# Changing an antibody against dephospho-CoA kinase

Target, dephospho-CoA kinase: MMLIGLTGGIASGKSLVAEELKRLGAHLIDADEIAREVVKRGLPAYNEIVKEFGEKILNPDKTINRKVLGNIVFSNTELRRRLERITHPKIRKKIDKYIKEIKGRNPDAIIVVDAVG

Starting antibody Fv, with heavy and light chains each numbered sequentially: VH: QVQLQESGPGLVKPSETLSLTCTVSGYSIKKLQAWGWIRQPPGKGLEWIGSIIQLFGTYYNPSLKTRVTISVDTSKNQFSLKLSSVTAADTAVYYCARLGAVVIWEGKPRYGAIDIWGQGTMVTVSS VL: QSALTQPPSASGSPGQSVTISCTGTSSNIGGYDDVSWYQQHPGKAPKLMIYEVSERASGVPDRFSGSKSGNTASLTVSGLQAEDEADYYCSSDDDSGNIVFGGGTKLTVL

The predicted pose of the binder on its target:
């Protein structure tokens, strides 16, 4: 479900519901934002994506063209699975790191992973 | 410091409703804390009944879901279990519990551990 | 029938080590690192010993350790002492947001 964040999400996951949860003391992790972070130029997921899909998915500045990548994977289940196999381990690792940090500061925490905005 | 104590009738007739209360001391129940009920039939293993996180609602074991209600009364610093239409199979020791930090992911809770258990109360279902 | 499979019993002599297994599926043990172990002496409430597969709860001696490989979690009790004689239960979250338990293992110290 985090594929939307990689391929052209409209919102950052900030909503009136998300702000109210924060006000009440919940800890939010924006999984769509994390999905975009792990594929930034030069990171391991970026390198693997470029190797798998070729440079045709890049903008002139070498960042990932999310619309081009989205067009390739939304209609092709096998390519979507390949993209997910690259990205999901890195996204999960970063989410798990944030969860651990929050639990270290607040062992009674309620942590909400907000996937699709 | 935090203590949980179950209370309620120890004997319930078949087809009636089992009703238990957990009193929390040393800690005020907050909307963002997770609380739960677990049971253990005599000589048998543990079974999770359900949990409540006041802000997100209740989550129940599918095998019991149609018969279970868990609720909170913050004015009394208590949470409660009701189990309807009981049979002899519902005879067990009932524990209330605090669940530690909880991650809500895709609308589903992921519980870390049951870090505080009540003393347990035996409920027998018999005519 | 428990969602997680444990041996019904285990035993060892004082000073020895015993390992208790807890086998599930990819929908619980294999997919999540929310494995916990509880110790229960007769007539008492369970006590949290290990959480998140391998983390010891506060006050738990380091001779208790946990691990997991694939769909199987393990509790190892080394340097067995008479007080370790108890029932031990594993637990995990599952894909549906339930807590599931093993059937329990009675540990006897010989």
């Amino acid at each position: 479900m985090m594929l939307i964040g990689l391929t052209g999400g409209i919102a950052s996951g900030k909503s009136l519901v998300a702000e109210e949860l924060k006000r009440l003391g919940a800890h939010l992790i924006d999984a769509d934002e994390i999905a975009r972070e792990v594929v930034k130029r030069g990171l391991p997921a970026y390198n693997e994506i470029v190797k798998e899909f070729g440079e045709k998915i890049l903008n002139p500045d070498k960042t990932i063209n999310r619309k081009v990548l989205g067009n390739i994977v939304f209609s092709n289940t096998e390519l979507r699975r390949r993209l997910e196999r690259i990205t999901h381990p890195k996204i999960r690792k970063k989410i798990d790191k944030y969860i651990k940090e929050i639990k270290g500061r607040n062992p009674d925490a309620i942590i909400v992973v907000d996937a699709v905005g | 410091q935090v203590q949980l104590q179950e209370s309620g009738p120890g004997l319930v007739k078949p087809s009636e409703t089992l009703s238990l209360t957990c009193t929390v001391s040393g800690y005020s129940i907050k909307k963002l804390q997770a609380w739960g009920w677990i049971r253990q039939p005599p000589g048998k293993g543990l079974e999770w009944i359900g949990s409540i996180i006041q802000l997100f609602g209740t989550y129940y074991n599918p095998s019991l879901k149609t018969r279970v209600t868990i609720s909170v009364d913050t004015s009394k610093n208590q949470f409660s279990l009701k189990l309807s239409s009981v049979t002899a199979a519902d005879t067990a020791v009932y524990y209330c519990a605090r669940l530690g930090a909880v991650v809500i992911w895709e609308g589903k809770p992921r519980y870390g551990a049951i870090d505080i258990w009540g003393q347990g109360t035996m409920v027998t279902v018999s005519s | 029938q428990s969602a997680l499979t444990q041996p019904p019993s285990a035993s060892g002599s004082p000073g020895q080590s015993v390992t208790i297994s807890c086998t599930g599926t990819s929908s619980n043990i294999g997919g999540y690192d929310d494995v916990s172990w509880y110790q229960q002496h007769p007539g008492k409430a369970p006590k949290l010993m290990i959480y998140e597969v391998s983390e010891r709860a506060s006050g738990v001696p380091d001779r208790f350790s946990g691990s997991k490989s694939g769909n199987t979690a393990s509790l190892t009790v080394s340097g067995l002492q008479a007080e370790d004689e108890a029932d031990y239960y594993c637990s995990s979250d599952d894909d549906s947001g339930n807590i599931v338990f093993g059937g329990g293992t009675k540990l006897t110290v010989l």

All structures and effects on binding described here were computed, and none was measured.

Design 1. Heavy R98→Y changed a CDR-H3 arginine that formed a salt bridge with D108, in a target loop. Predicted affinity was essentially unchanged, and the starting antibody remained the parent. The tyrosine lay against D108 and hydrogen-bonded to it, while salt bridges appeared from heavy R110 to target D96 and from light D34 to target K103. These gains may have offset the lost charge pair.

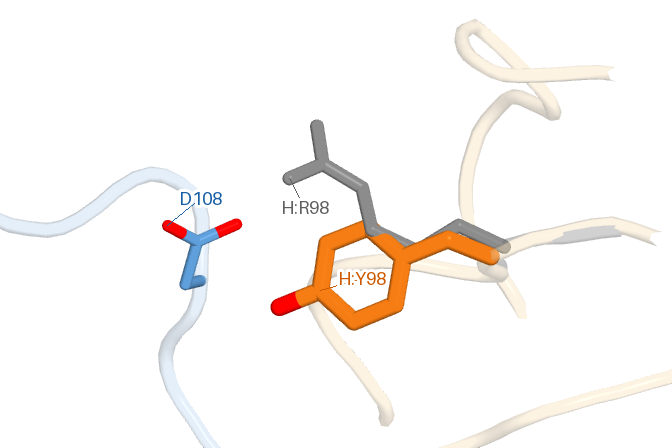
Heavy R98→Y beside target D108, with the old side chain gray, the new one orange and target residues blue. Only one of the repeated predictions is pictured each time, with dashes for its possible hydrogen bonds; the discussion ignores those that don't recur across predictions.

Design 2. Heavy G100→S and heavy E106→V altered CDR-H3 residues that only grazed target P107 and V113, respectively. Predicted affinity fell sharply, so the parent was kept. No reliable binding pose emerged. Glycine can adopt backbone angles that strain other residues, so the loop may have needed it, but the two changes could not be judged separately.

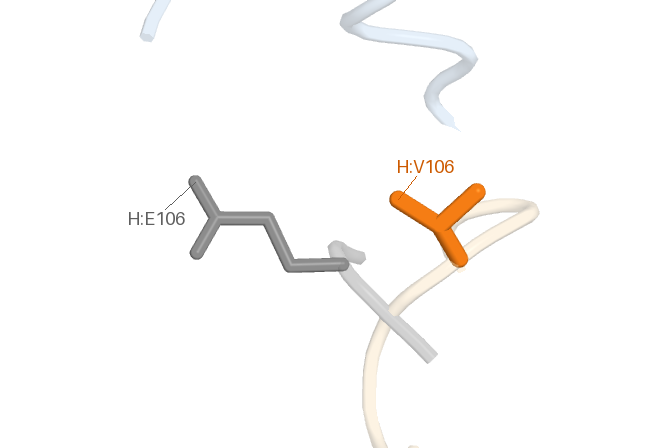
Heavy E106→V overlaid on the parent's pose, with no target residue near enough to draw.

Design 3. Heavy Q33→R in CDR-H1 was paired with heavy W105→F in CDR-H3. The glutamine had scarcely reached target D108, whereas the tryptophan had packed against target I95 and V113. The modelled interface deteriorated, and both changes were dropped. Heavy R33 made a salt bridge with D108, but heavy R98 lost its own, and heavy A101 lost a backbone hydrogen bond to target P107. The smaller ring at heavy 105 kept only V113, possibly because it could not also span the distance to the helix carrying I95.

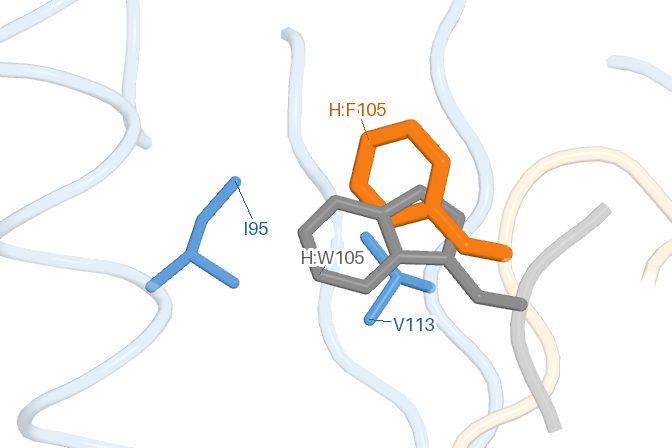
Heavy W105→F with target I95 and V113.

Design 4. Heavy L55→Y replaced a CDR-H2 leucine resting on the target's helical L21 and L24. Heavy V102→Y replaced a CDR-H3 valine that packed on target I110 and made backbone hydrogen bonds with target A109 and I111. Predicted affinity was much lower, and the parent stood. The complex could not be modelled with confidence. A large ring may have disturbed the close backbone pairing at heavy 102, though either tyrosine could have been responsible.

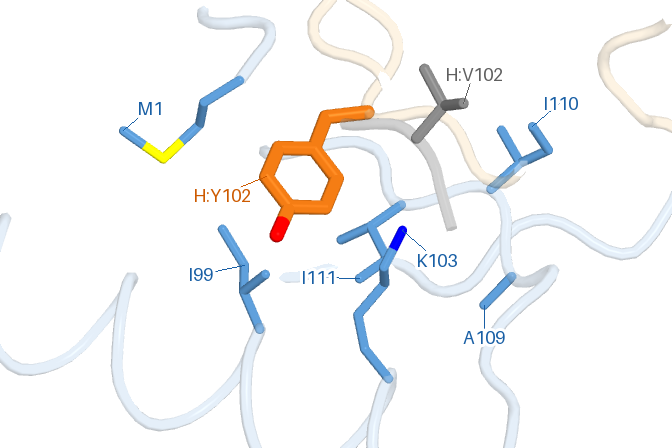
Heavy V102→Y among target M1, I99, K103, A109, I110 and I111.

Design 5. Heavy I104→L came with light E52→Q. The CDR-H3 isoleucine had packed on target V112 and hydrogen-bonded through its backbone to target I111 and V113; the CDR-L2 glutamate had formed a salt bridge with target K103. A large decrease in predicted affinity followed, with no dependable pose, and neither change was kept. Leucine favors strand geometry less than the β-branched isoleucine, and glutamine carries no charge to pair with lysine, so both were plausible causes.

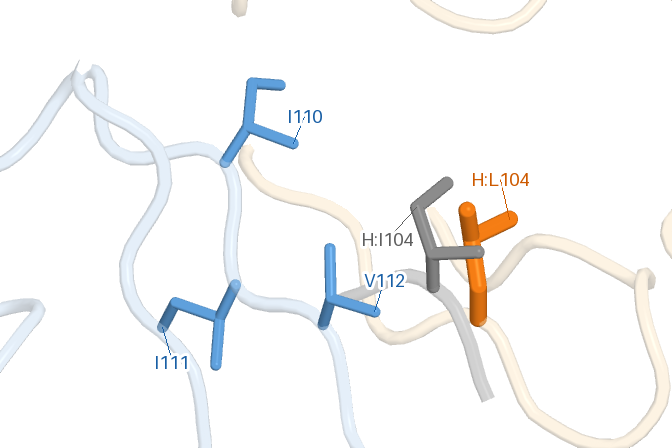
Heavy I104→L overlaid on the parent's pose, near target I110, I111 and V112.

Design 6. Heavy Y27→W enlarged a CDR-H1 residue in faint contact with target D108, and heavy R110→G removed a CDR-H3 positive charge lying near the target's positive R92. The modelled interface deteriorated severely, leaving the parent in place. With no credible pose, contacts offered no explanation. Any relief from charge repulsion may have been outweighed by a looser CDR-H3 or a poorly fitting tryptophan.

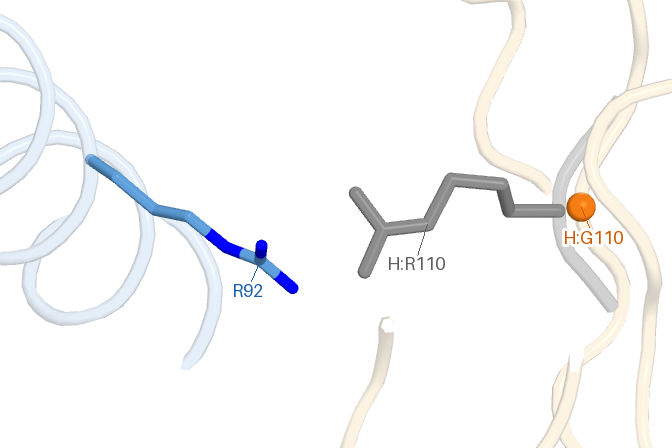
Heavy R110→G overlaid on the parent's pose, beside target R92.

Design 7. Heavy V102→I lengthened the valine that touched target I110 and paired with the backbone of target A109 and I111. Light G31→R added a side chain in CDR-L1, where the backbone hydrogen-bonded to target R92. Predicted affinity fell steeply, and the pair was discarded. The pose was too uncertain to interpret. The new arginine could have repelled R92, or even one extra carbon at heavy 102 could have been too much.

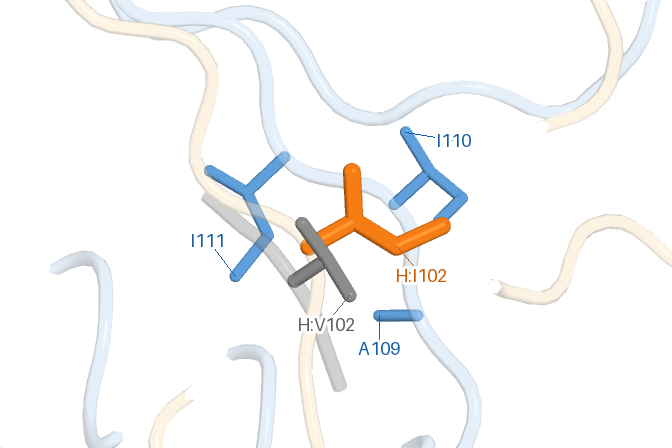
Heavy V102→I overlaid on the parent's pose, with target A109, I110 and I111.

Design 8. Heavy G100→L and light G31→A replaced two glycines, the first brushing target P107 and the second hydrogen-bonded to target R92. The parent was retained because predicted affinity was far lower. Again no trustworthy pose was found. Each glycine had now been replaced twice with large predicted losses, suggesting a need for little bulk or unusual backbone angles, although neither had been changed alone.

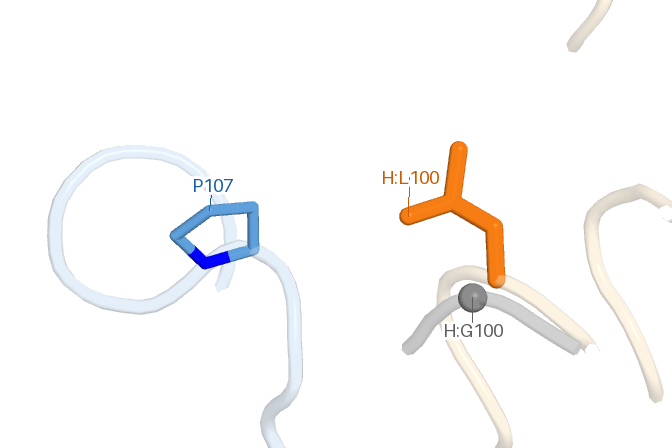
Heavy G100→L overlaid on the parent's pose, next to target P107.

Design 9. Heavy L55→W changed the leucine on target L21 and L24, and light Y32→W changed a CDR-L1 tyrosine with no consistent target contact. Predicted affinity rose, and this design became the parent. Heavy W55 retained only L24, while light W32 packed against target R92, and heavy R110 no longer sat near that like charge. An indole offers a broad face to an arginine side chain, which may have helped, but the gain belonged to the pair.

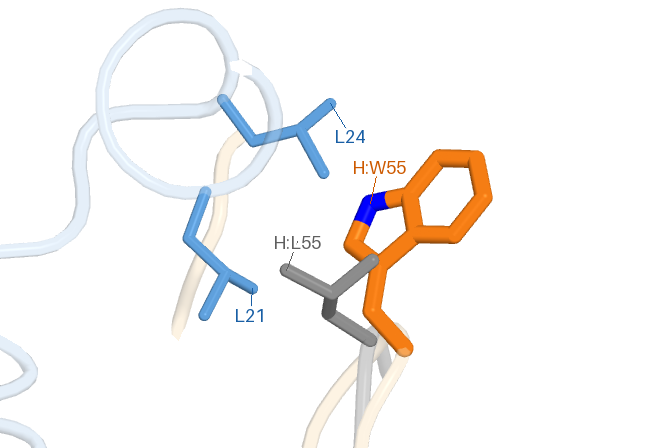
Heavy L55→W with target L21 and L24.

Design 10. Heavy L32→R and heavy Q33→R placed adjacent arginines in CDR-H1. The leucine had packed on target A26 and I110, and the glutamine had lightly touched target D108 and I110. The modelled interface improved, making this the new parent. Heavy R32 formed a salt bridge with D108 and a hydrogen bond to the backbone of target P107, while heavy R33 lay against I110. Heavy R98 gave up its salt bridge, but heavy Y27 gained a hydrogen bond to D108 and heavy E106 paired with the backbone of target V113. Arginine probably suited this spot by offering both a charged tip and a long nonpolar stem.

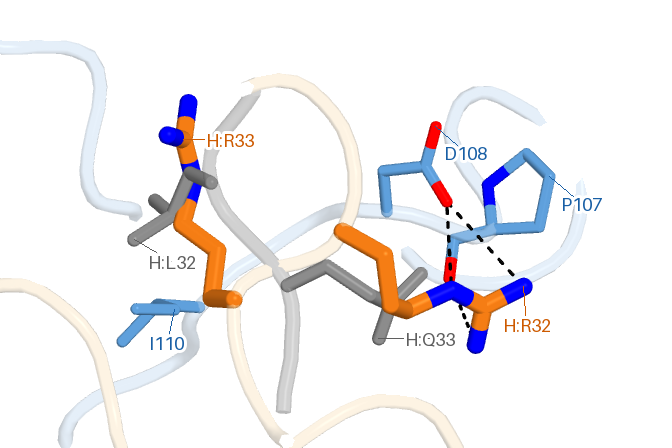
Heavy L32→R and Q33→R with target P107, D108 and I110, the old antibody overlaid on the new pose.

Design 11. Heavy F56→G removed a CDR-H2 ring that packed against target I4, L21 and I110. Predicted affinity decreased, and the phenylalanine was kept. Glycine made no lasting contact, and a new hydrogen bond from heavy R32 to the backbone of target L24 did not make up the difference. The likely cost was leaving a hydrophobic patch uncovered.

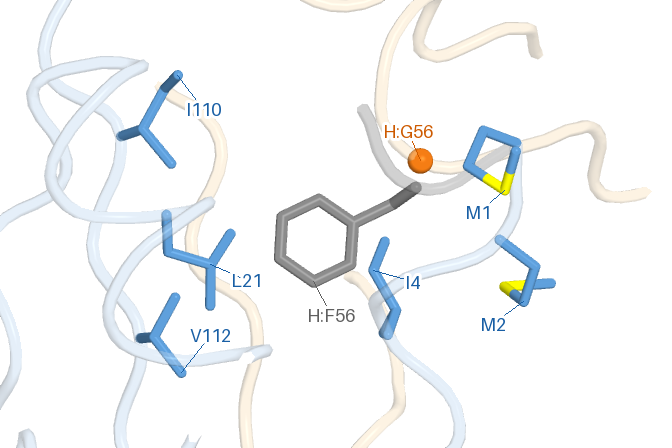
Heavy F56→G with target M1, M2, I4, L21, I110 and V112.

Design 12. Heavy R32→L reversed the change that had engaged target P107 and D108, while heavy F56→I replaced the ring on target I4, L21 and I110. Predicted affinity stayed about level, so the parent did not change. Heavy L32 packed on target L24, A26 and I110, whereas heavy I56 reached only L21. Heavy V102 also regained contact with I110. Added nonpolar packing may have balanced the lost polar bonds and the smaller side chain at heavy 56.

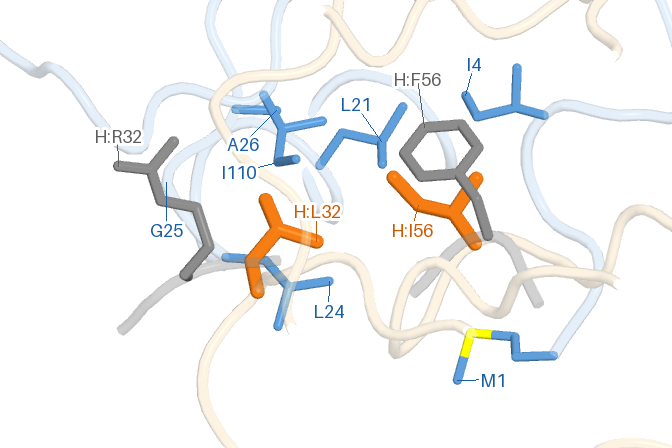
Heavy F56→I and R32→L with target M1, I4, L21, L24, G25, A26 and I110.

Design 13. Heavy V102→R was made alone, at a valine whose backbone hydrogen-bonded to target I111. Predicted affinity was much lower, and the change was rejected. The pose shifted and the backbone bond disappeared, leaving the arginine only glancing contact with I111 and target K103. Heavy A101 also lost its packing on K103. A long, positive side chain beside that lysine probably disrupted the strand pairing, consistent with the other large predicted losses involving this position.

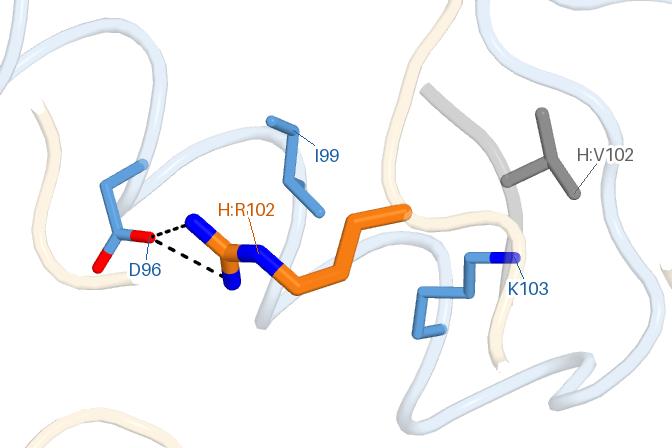
Heavy V102→R with target D96, I99 and K103, the old antibody overlaid on the new pose.

Design 14. Heavy A101→W enlarged a CDR-H3 alanine that packed against target K103. Predicted affinity fell a long way, and the parent was kept. The tryptophan still touched K103, and heavy K31 gained contact with target D108, so the contacts did not explain the fall. Crowding where the target's helix meets its loop was one possibility.

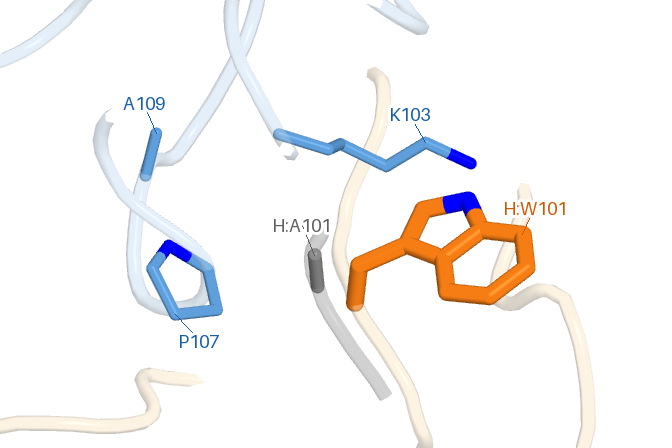
Heavy A101→W with target K103, P107 and A109.

Design 15. Heavy R32→K changed the arginine bonded to target P107 and D108, and heavy V102→H changed the valine paired with target I111. The modelled interface deteriorated greatly, and neither change was carried forward. Lysine hardly reached D108 despite its positive charge, and heavy W55 lost contact with target I110. Histidine preserved the backbone bond to I111. Because design 12 had lost the same arginine bonds with little net effect, the bulkier residue at heavy 102 was the likelier cause.

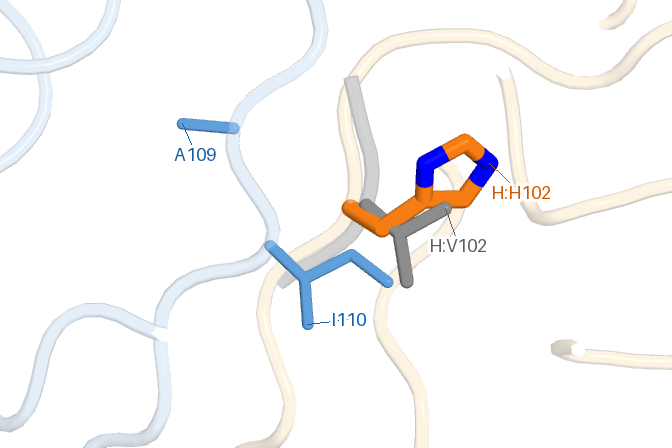
Heavy V102→H with target A109 and I110.

Design 16. Heavy E106→F replaced a CDR-H3 glutamate that packed on target A115 and made a backbone hydrogen bond with target V113. Predicted affinity increased, and the change was adopted. Phenylalanine kept the backbone bond and packed against target A31, V113 and D114. The ring probably covered this surface better, and it also removed a negative charge from the neighborhood of D114.

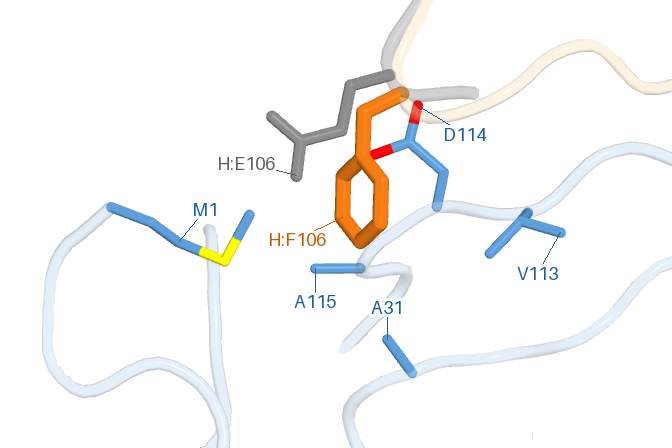
Heavy E106→F with target M1, A31, V113, D114 and A115.

Design 16 was the best overall, with a confidently modelled interface and a predicted affinity far higher than the starting antibody's. It carried heavy L32→R, Q33→R, L55→W and E106→F, plus light Y32→W.

Its sequence: VH: QVQLQESGPGLVKPSETLSLTCTVSGYSIKKRRAWGWIRQPPGKGLEWIGSIIQWFGTYYNPSLKTRVTISVDTSKNQFSLKLSSVTAADTAVYYCARLGAVVIWFGKPRYGAIDIWGQGTMVTVSS VL: QSALTQPPSASGSPGQSVTISCTGTSSNIGGWDDVSWYQQHPGKAPKLMIYEVSERASGVPDRFSGSKSGNTASLTVSGLQAEDEADYYCSSDDDSGNIVFGGGTKLTVL

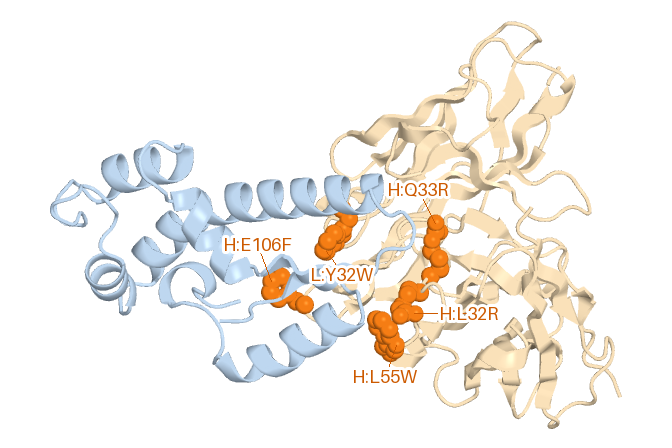
The final complex, with the target pale blue, the antibody pale orange and side chains differing from the start as orange spheres.

The predictions favored a CDR-H3 that paired its backbone with the target strand at I111 and V113, through heavy V102, I104 and F106. Nonpolar side chains covered the surrounding surface: heavy V103 and W105 toward the target helix bearing I95 and I99, heavy F106 at target A31 and D114, and heavy W55 and F56 over target L21, L24, I110 and V112.

At the edges, the favored design met target K103 with light E52, and target R92 with light W32 and the backbone of light G31. Target D108 took a hydrogen bond from heavy Y27 and a salt bridge from a CDR-H1 arginine. In the final model heavy R33 supplied that bridge while heavy R32 packed on target I110, so their individual roles appeared interchangeable.

The predictions argued most directly against tryptophan at heavy 101, arginine at heavy 102 and glycine at heavy 56. Less certainly, since the evidence came from paired changes, they favored keeping heavy G100, I104, W105 and R110 and light G31 and E52, and avoiding anything larger than valine at heavy 102. Overall, they favored a compact center for the strand pairing, with large side chains toward its ends and on neighboring loops.